Substitutions in a nanobody against a Bacteroidales AraC/XylS-type protein

The target was an HTH araC/xylS-type domain-containing protein from Bacteroidales.

Target sequence: MSTKQLYRKIKQYLGITPVEFIRQIRLRKAAQLLEQKKFTVSEVMYMVGFSSPGYFSKCFATQFGCTPRSFLERPEC

Starting nanobody, numbered sequentially rather than by an antibody scheme: QVQLQESGGGLVQPGGSLRLSCAASGSLFGDVGMGWYRQAPGKQREQVATILVFGIIDYADSVKGRFTISRDNAKNTVYLQMNSLKPEDTAVYYCNAEEFDLAAKLHQSWGQGTQVTVSS

Predicted structure:
């Protein structure tokens, strides 16, 4: 589908902005990469397009309920 | 690069059922969702059903109530259950996957297609 159609559906169904949607997708991928146990938290942060460790940790914890470092140790958090 | 492998197409009588499968190999970086499109001879490719990340599902009006899309995230596989098939459902069915790159640009990947033929 087009980008315009996608964002319209996301706003309609989730009530979030395109920026928030992209951020949530990037954080979902960060969790998947951490589960692989192949990369550091810092490496994962850069791989998914974050540049601030504090902001990354805050956003990740908001979405998953724990910091990226805690998630690396126990993914069920 | 995501590679998509469709299966489950075939020849079926009107009123019959088929289940299509599409397995994604490779990493869906920035996974937005997966879906099914179809193209009949001499016609434009049309959306049939999509299942987006976070569970948003959409169907073409022509298939609502007859087709059901689902996804097994552990297998990274999307399914299309097609019931009450009609001759007008005859087409090549294509699996599609969409993902964002790091620049937040939307990219699509396509399978090779699987033929569904509903004999009249």
């Amino acid at each position: 589908m087009s980008t315009k159609q996608l964002y319209r559906k996301i706003k309609q169904y989730l009530g979030i902005t395109p920026v928030e949607f992209i951020r949530q997708i990037r954080l979902r991928k960060a969790a998947q990469l951490l589960e692989q146990k192949k990369f550091t938290v810092s490496e994962v942060m850069y791989m998914v397009g974050f540049s601030s460790p504090g902001y990354f940790s805050k956003c990740f914890a908001t979405q998953f309920g724990c910091t990226p470092r805690s998630f690396l140790e126990r993914p069920e958090c | 690069q995501v590679q998509l492998q469709e299966s489950g197409g075939g020849l079926v009588q009107p009123g019959g059922s088929l289940r299509l499968s599409c397995a994604a190999s490779g990493s869906l970086f920035g996974d937005v969702g997966m879906g099914w499109y179809r193209q009949a001879p001499g016609k434009q490719r049309e959306q049939v059903a999509t299942i987006l990340v976070f569970g948003i599902i959409d169907y073409a009006d022509s298939v609502k109530g007859r087709f059901t899309i689902s996804r097994d995230n552990a297998k990274n596989t999307v399914y299309l259950q097609m019931n009450s098939l009609k001759p007008e459902d005859t087409a090549v069915y294509y699996c599609n996957a969409e993902e964002f790159d790091l620049a937040a640009k939307l990219h699509q990947s396509w399978g090779q297609g699987t033929q569904v033929t509903v004999s009249s």

All structures and binding effects here came from computation, not experiment.

The first variant combined F29L's shorter side chain with a glycine at position 98 (F29->L and E98->G), and computed binding went down. The binder's F29 had rested against target K29, M47 and V48, a patch that leucine only grazed. Glycine lost glutamate's hydrogen bond to the target's M1 backbone. Either loss could have mattered.

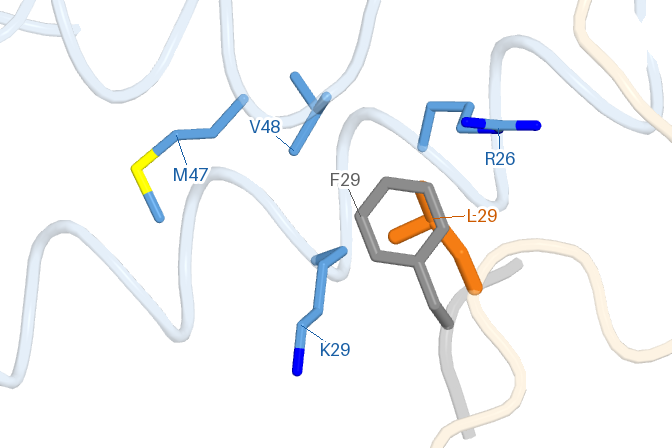
F29->L near target K29, M47 and V48, with the old side chain gray, the new one orange and target residues blue. The close-ups each come from a single predicted structure, whose polar contacts are dashed; only those that persist from model to model count as bonds in the text.

With G30->L, D58->N, F100->H and L106->G, the modelled interaction got weaker. The binder's F100 had spanned target L6, Y7, F21, I22 and I25, but the more polar histidine kept only I22. Asparagine gave up a salt bridge to target K9, and glycine left target L6. These losses probably outweighed the new leucine's packing against target I25, R26 and K29.

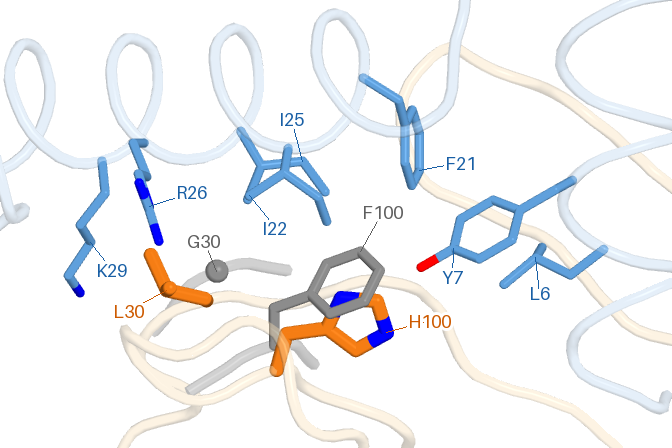
F100->H and G30->L with target L6, Y7, F21, I22 and I25.

L106->I alone lowered computed binding. Leucine had packed against target L6, whereas isoleucine only brushed it, and the binder's F100 lost L6 too. The two side chains are isomers, so shape seemed to matter beyond hydrophobicity.

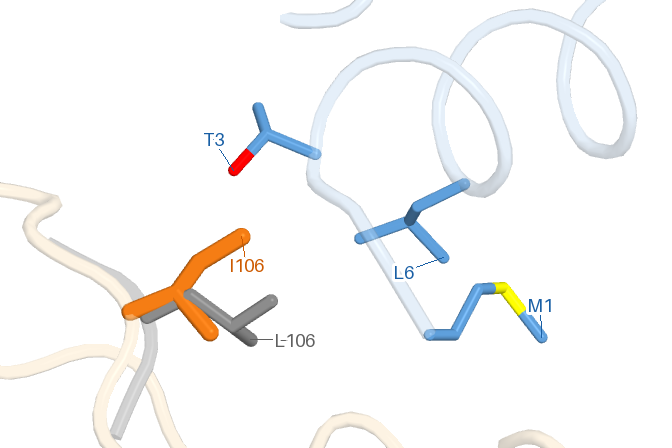
L106->I beside target M1, T3 and L6.

V32->A also weakened the modelled interaction. Alanine lost valine's contact with target L6, and the nanobody shifted, taking its V53 off target F21 and I25. Valine's extra bulk may have helped seat the binder.

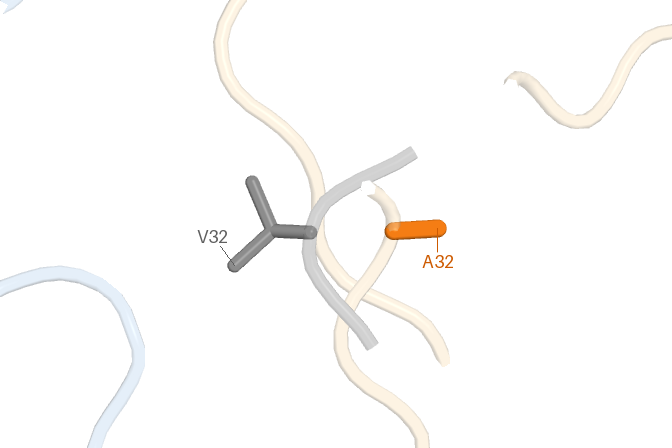
V32->A, with the old binder laid onto the new pose.

Computed binding went up with E98->L, and this variant replaced the starting design as the incumbent, the best so far. Leucine traded a hydrogen bond to the target's M1 backbone for packing against that residue, while binder F54 gained target I25 and binder L106 gained target T3. An uncharged side chain plausibly made a better neighbour for methionine.

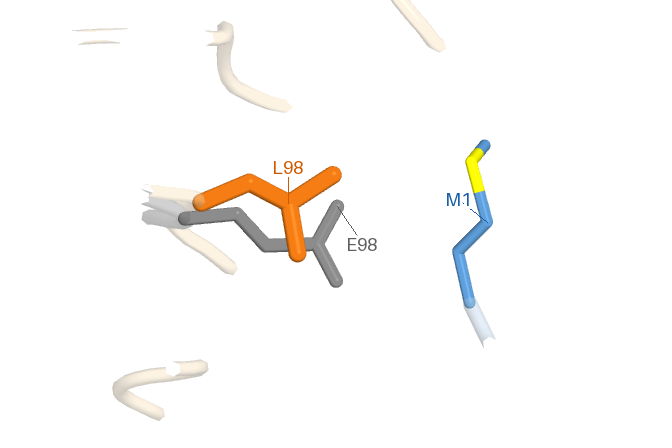
E98->L beside target M1.

On this incumbent, T50->F with V53->A left computed binding about level. Phenylalanine reached target M1, which threonine had hardly met, while alanine kept target F21 but lost I25. Gain and loss may have cancelled, and neither substitution was kept.

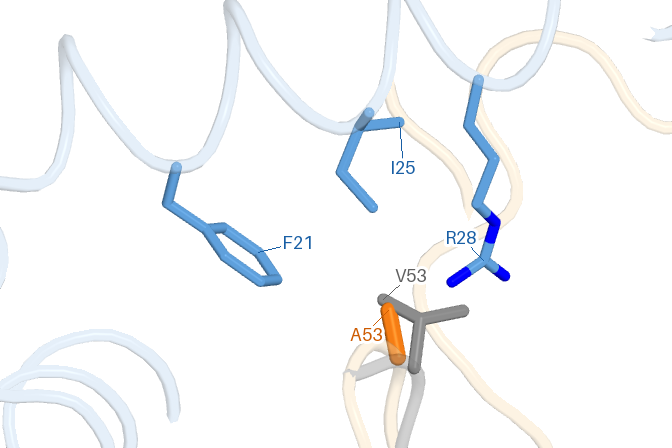
V53->A near target F21, I25 and R28.

The modelled interaction was essentially unchanged by F54->W and I57->L, so the incumbent stayed. Tryptophan held target L14 and Q24 but gave up F21, I25 and R28, so the larger ring brought no broader contact. Binder position 57 skimmed target Y13 either way.

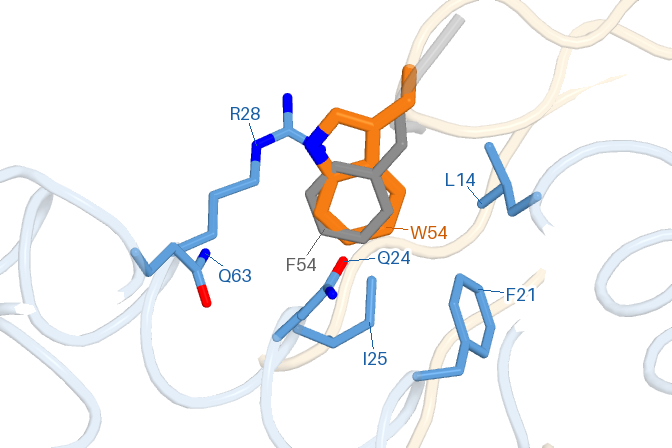
F54->W among target L14, F21, Q24, I25 and R28.

Together, V32->A, D58->L, L98->V and A104->G sent computed binding down. The shorter binder residues at 32 and 98 lost target L6 and F21, and target M1, respectively. Leucine at 58 replaced a salt bridge to target K9 and a hydrogen bond to target Y13 with packing. Glycine exchanged contact with target I22 for a backbone hydrogen bond to target Y7. The new contacts apparently did not repay the old.

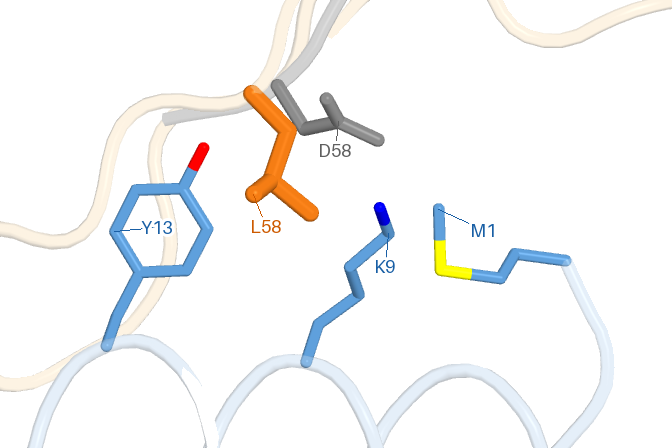
D58->L beside target M1, K9 and Y13.

F29->Q, F54->K, L98->F and Q108->L made the modelled interaction far weaker. The variant could not be placed reliably, so its contacts were unknown. Putting a charge where binder F54 had met target L14, F21, I25 and the positive R28 was one plausible cause.

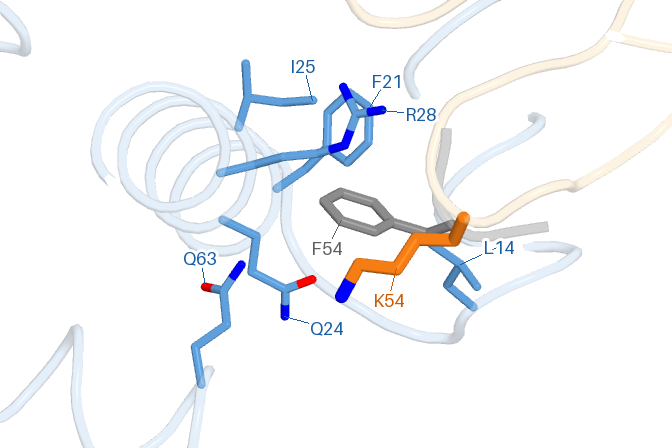
F54->K laid onto the earlier design's pose, near target L14, F21, I25 and R28.

Computed binding fell steeply with L28->Q, F100->W, L102->N and Q108->V. Tryptophan gained target T3 but lost F21. Asparagine bonded to the target's M47 backbone, giving up packing on target V48 and a backbone hydrogen bond to target R26. Valine lost glutamine's hydrogen bond to target M1. Binder position 28 had little contact to lose, so the damage more likely lay in the other substitutions, all in the CDR3 loop.

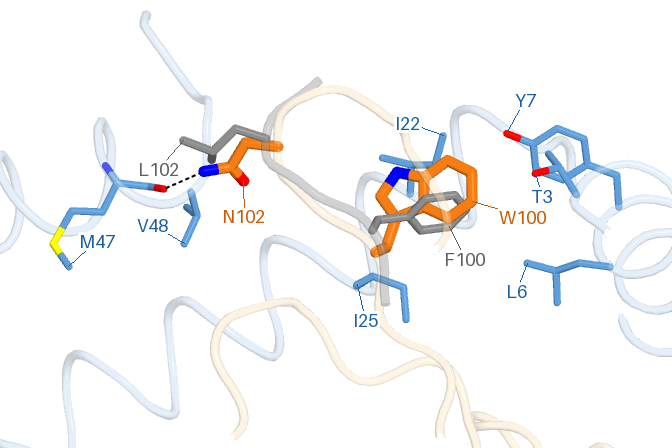
F100->W and L102->N with target T3, L6, Y7, I22, M47 and V48.

G30->L and I56->L made the modelled interaction far stronger, and both entered the incumbent. Where glycine had offered no side chain, binder L30 lay against target I25, R26 and K29; arginine and lysine have long carbon stems that can accept such packing. Binder L56 kept target Y13 and L14 but lost I10. Filling the space at 30 seemed the likelier benefit, though neither substitution was tested alone.

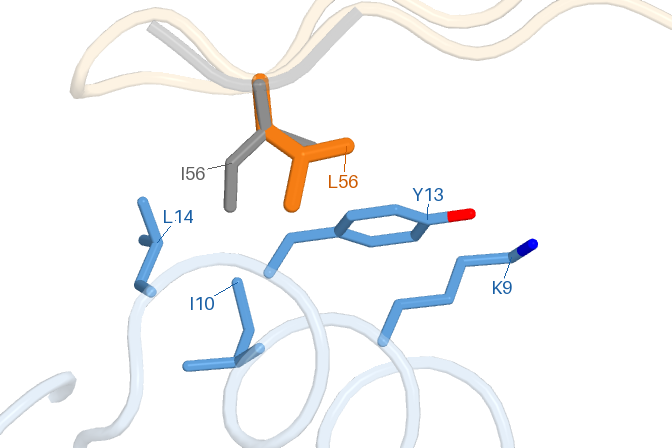
I56->L beside target K9, I10, Y13 and L14.

With F54->Y, L56->I, L98->Y and L102->Y, computed binding rose, and all four were carried forward. Each tyrosine combined packing with a hydrogen bond: binder Y54 bonded to target Q24, Y98 to the target's M1 backbone, and Y102 to the target's Y46 backbone. The restored isoleucine added target K9. Rings with a polar tip may suit these partly polar sites, but the gain belonged to the set.

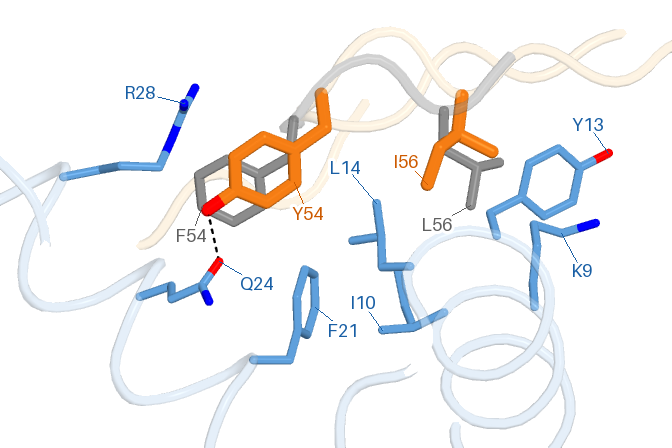
F54->Y and L56->I among target K9, Y13, L14, F21 and Q24.

The modelled interaction became much weaker with L30->I, D31->A, I56->L and L106->F. Binder positions 30, 31 and 106 kept their partners, while L56 lost target K9 and L14. Elsewhere, binder F100 left target I25 and binder Y102 lost its bond to target Y46. The contacts did not clearly explain so large a drop, especially as L56 had earlier been part of an improvement.

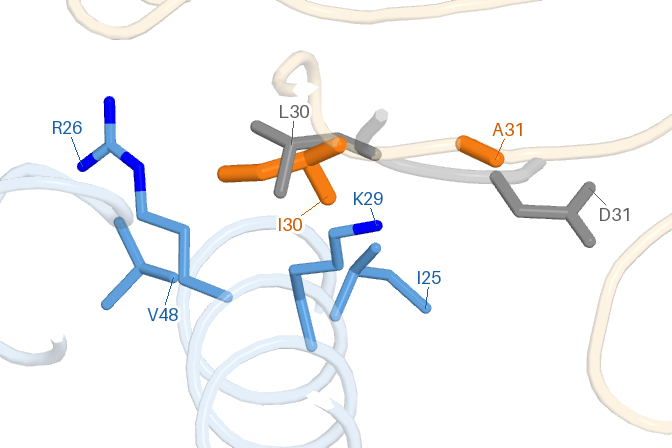
L30->I and D31->A near target I25, R26 and K29.

S27->R, V53->I, I56->L and D58->K drove computed binding far down. No dependable structure emerged. The binder's D58 had paired with target K9, so lysine there might have turned attraction into repulsion, although the other substitutions could have contributed.

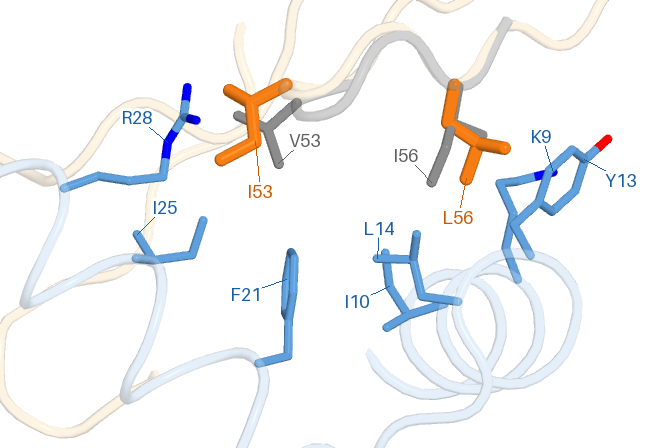
I56->L and V53->I laid onto the earlier design's pose, near target Y13, L14, F21 and I25.

F29->P by itself greatly weakened the modelled interaction. Proline scarcely reached target K29, against which phenylalanine had packed, and binder F100 lost target I25. Because proline restricts the backbone, it may also have strained the CDR1 loop that carried the binder's L30.

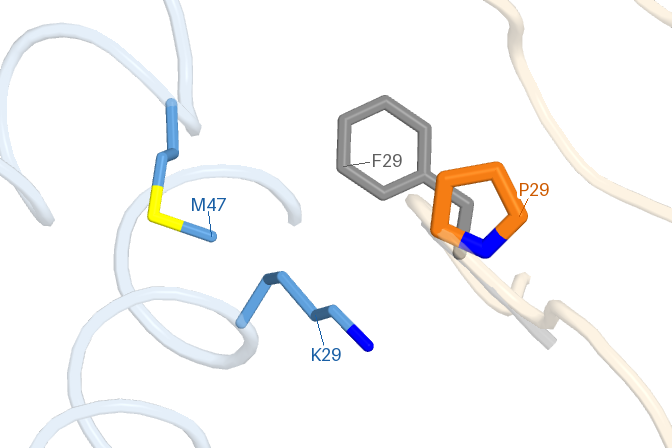
F29->P beside target K29 and M47.

Under L30->F, L52->I, V53->P and D58->V, computed binding dropped sharply. Phenylalanine exchanged target I25 for V48, isoleucine moved from target M1 to L6, and proline kept its predecessor's partners. Valine at 58 could make neither the salt bridge to target K9 nor the hydrogen bond to target Y13, a likely cost among several.

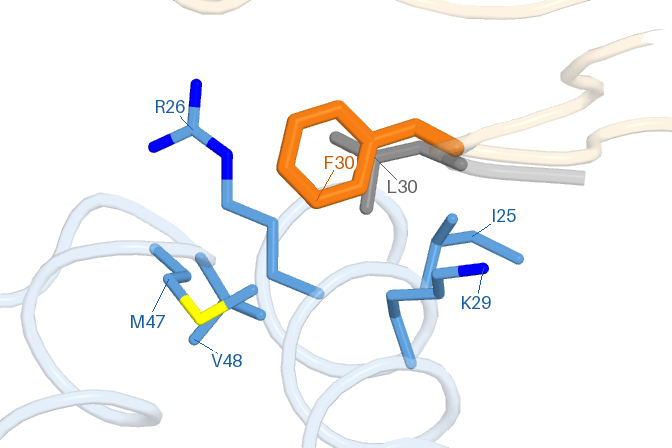
L30->F among target I25, R26, K29 and V48.

F29->Y, L30->Y, Y54->V and D58->G left the modelled interaction far weaker. Binder Y30 kept leucine's partners, but Y29 only grazed target K29. Valine lost the hydrogen bond to target Q24, and glycine let go of target K9 and Y13. Stripping these polar contacts from the CDR2 loop probably contributed.

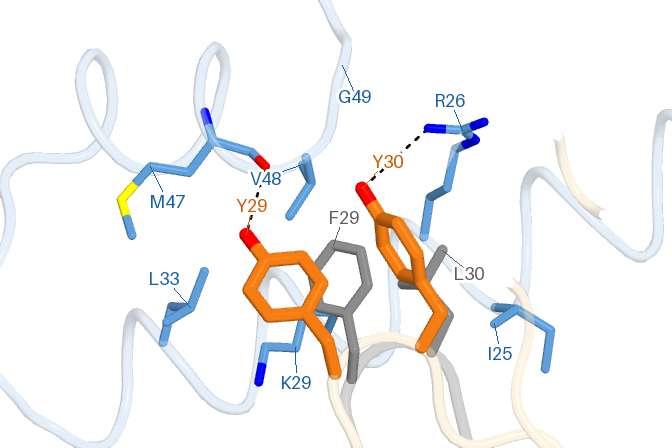
L30->Y and F29->Y near target I25, R26, K29 and M47.

F29->W brought computed binding down. Tryptophan still packed against target K29, and even added a backbone hydrogen bond to it and contact with target M47. The contacts therefore did not explain the result.

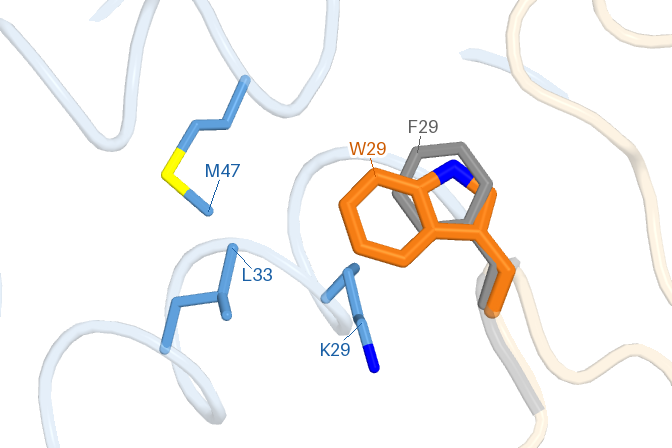
F29->W beside target K29, L33 and M47.

After Y54->W and Y102->D, the modelled interaction got weaker. Tryptophan reached target I25 but lost target L14 and the hydrogen bond to Q24. Aspartate gave up hydrogen bonds to target R26 and Y46 and packing on G49. It formed no salt bridge with that arginine, so its charge apparently offered little in return.

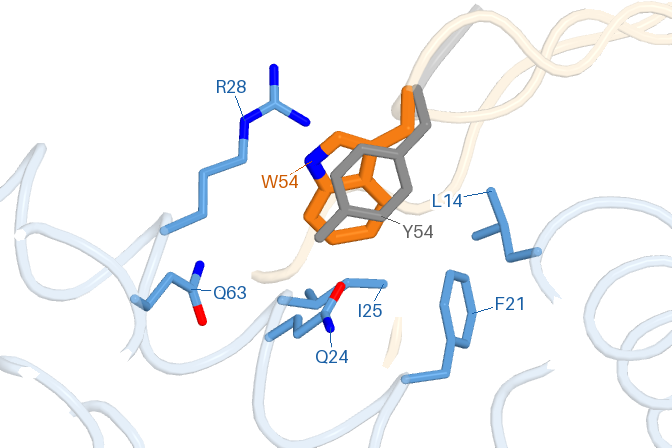
Y54->W among target L14, F21, Q24 and I25.

The best design overall differed from the start by G30->L, F54->Y, E98->Y and L102->Y. Its computed binding was far stronger, and its interface was predicted with confidence.

Final sequence: QVQLQESGGGLVQPGGSLRLSCAASGSLFLDVGMGWYRQAPGKQREQVATILVYGIIDYADSVKGRFTISRDNAKNTVYLQMNSLKPEDTAVYYCNAYEFDYAAKLHQSWGQGTQVTVSS

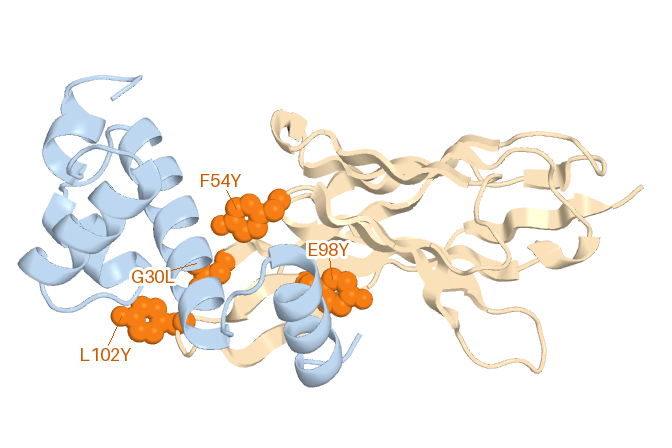
The final complex, with the target pale blue, the binder pale orange and side chains that differ from the start as orange spheres.

The predictions favored a hydrophobic centre, with binder V32, V53, F100 and L106 covering the target's helical surface around L6, Y7, F21, I22 and I25. Beside it they favored binder F29 against target K29, and leucine at 30 across target I25, R26 and K29. They also favored polar contacts: binder D58 paired with target K9 and Y13, and tyrosines at binder 54, 98 and 102, supported only as a group, bonded to target Q24 and the backbones of target M1 and Y46.

The clearest things to avoid came from single substitutions in the binder: proline or tryptophan at 29, alanine at 32 and isoleucine at 106 each lowered predicted binding. So did every variant that replaced binder D58 or F100, though always alongside other changes. Overall, the predictions favored side chains of fitting shape and polarity over added bulk alone.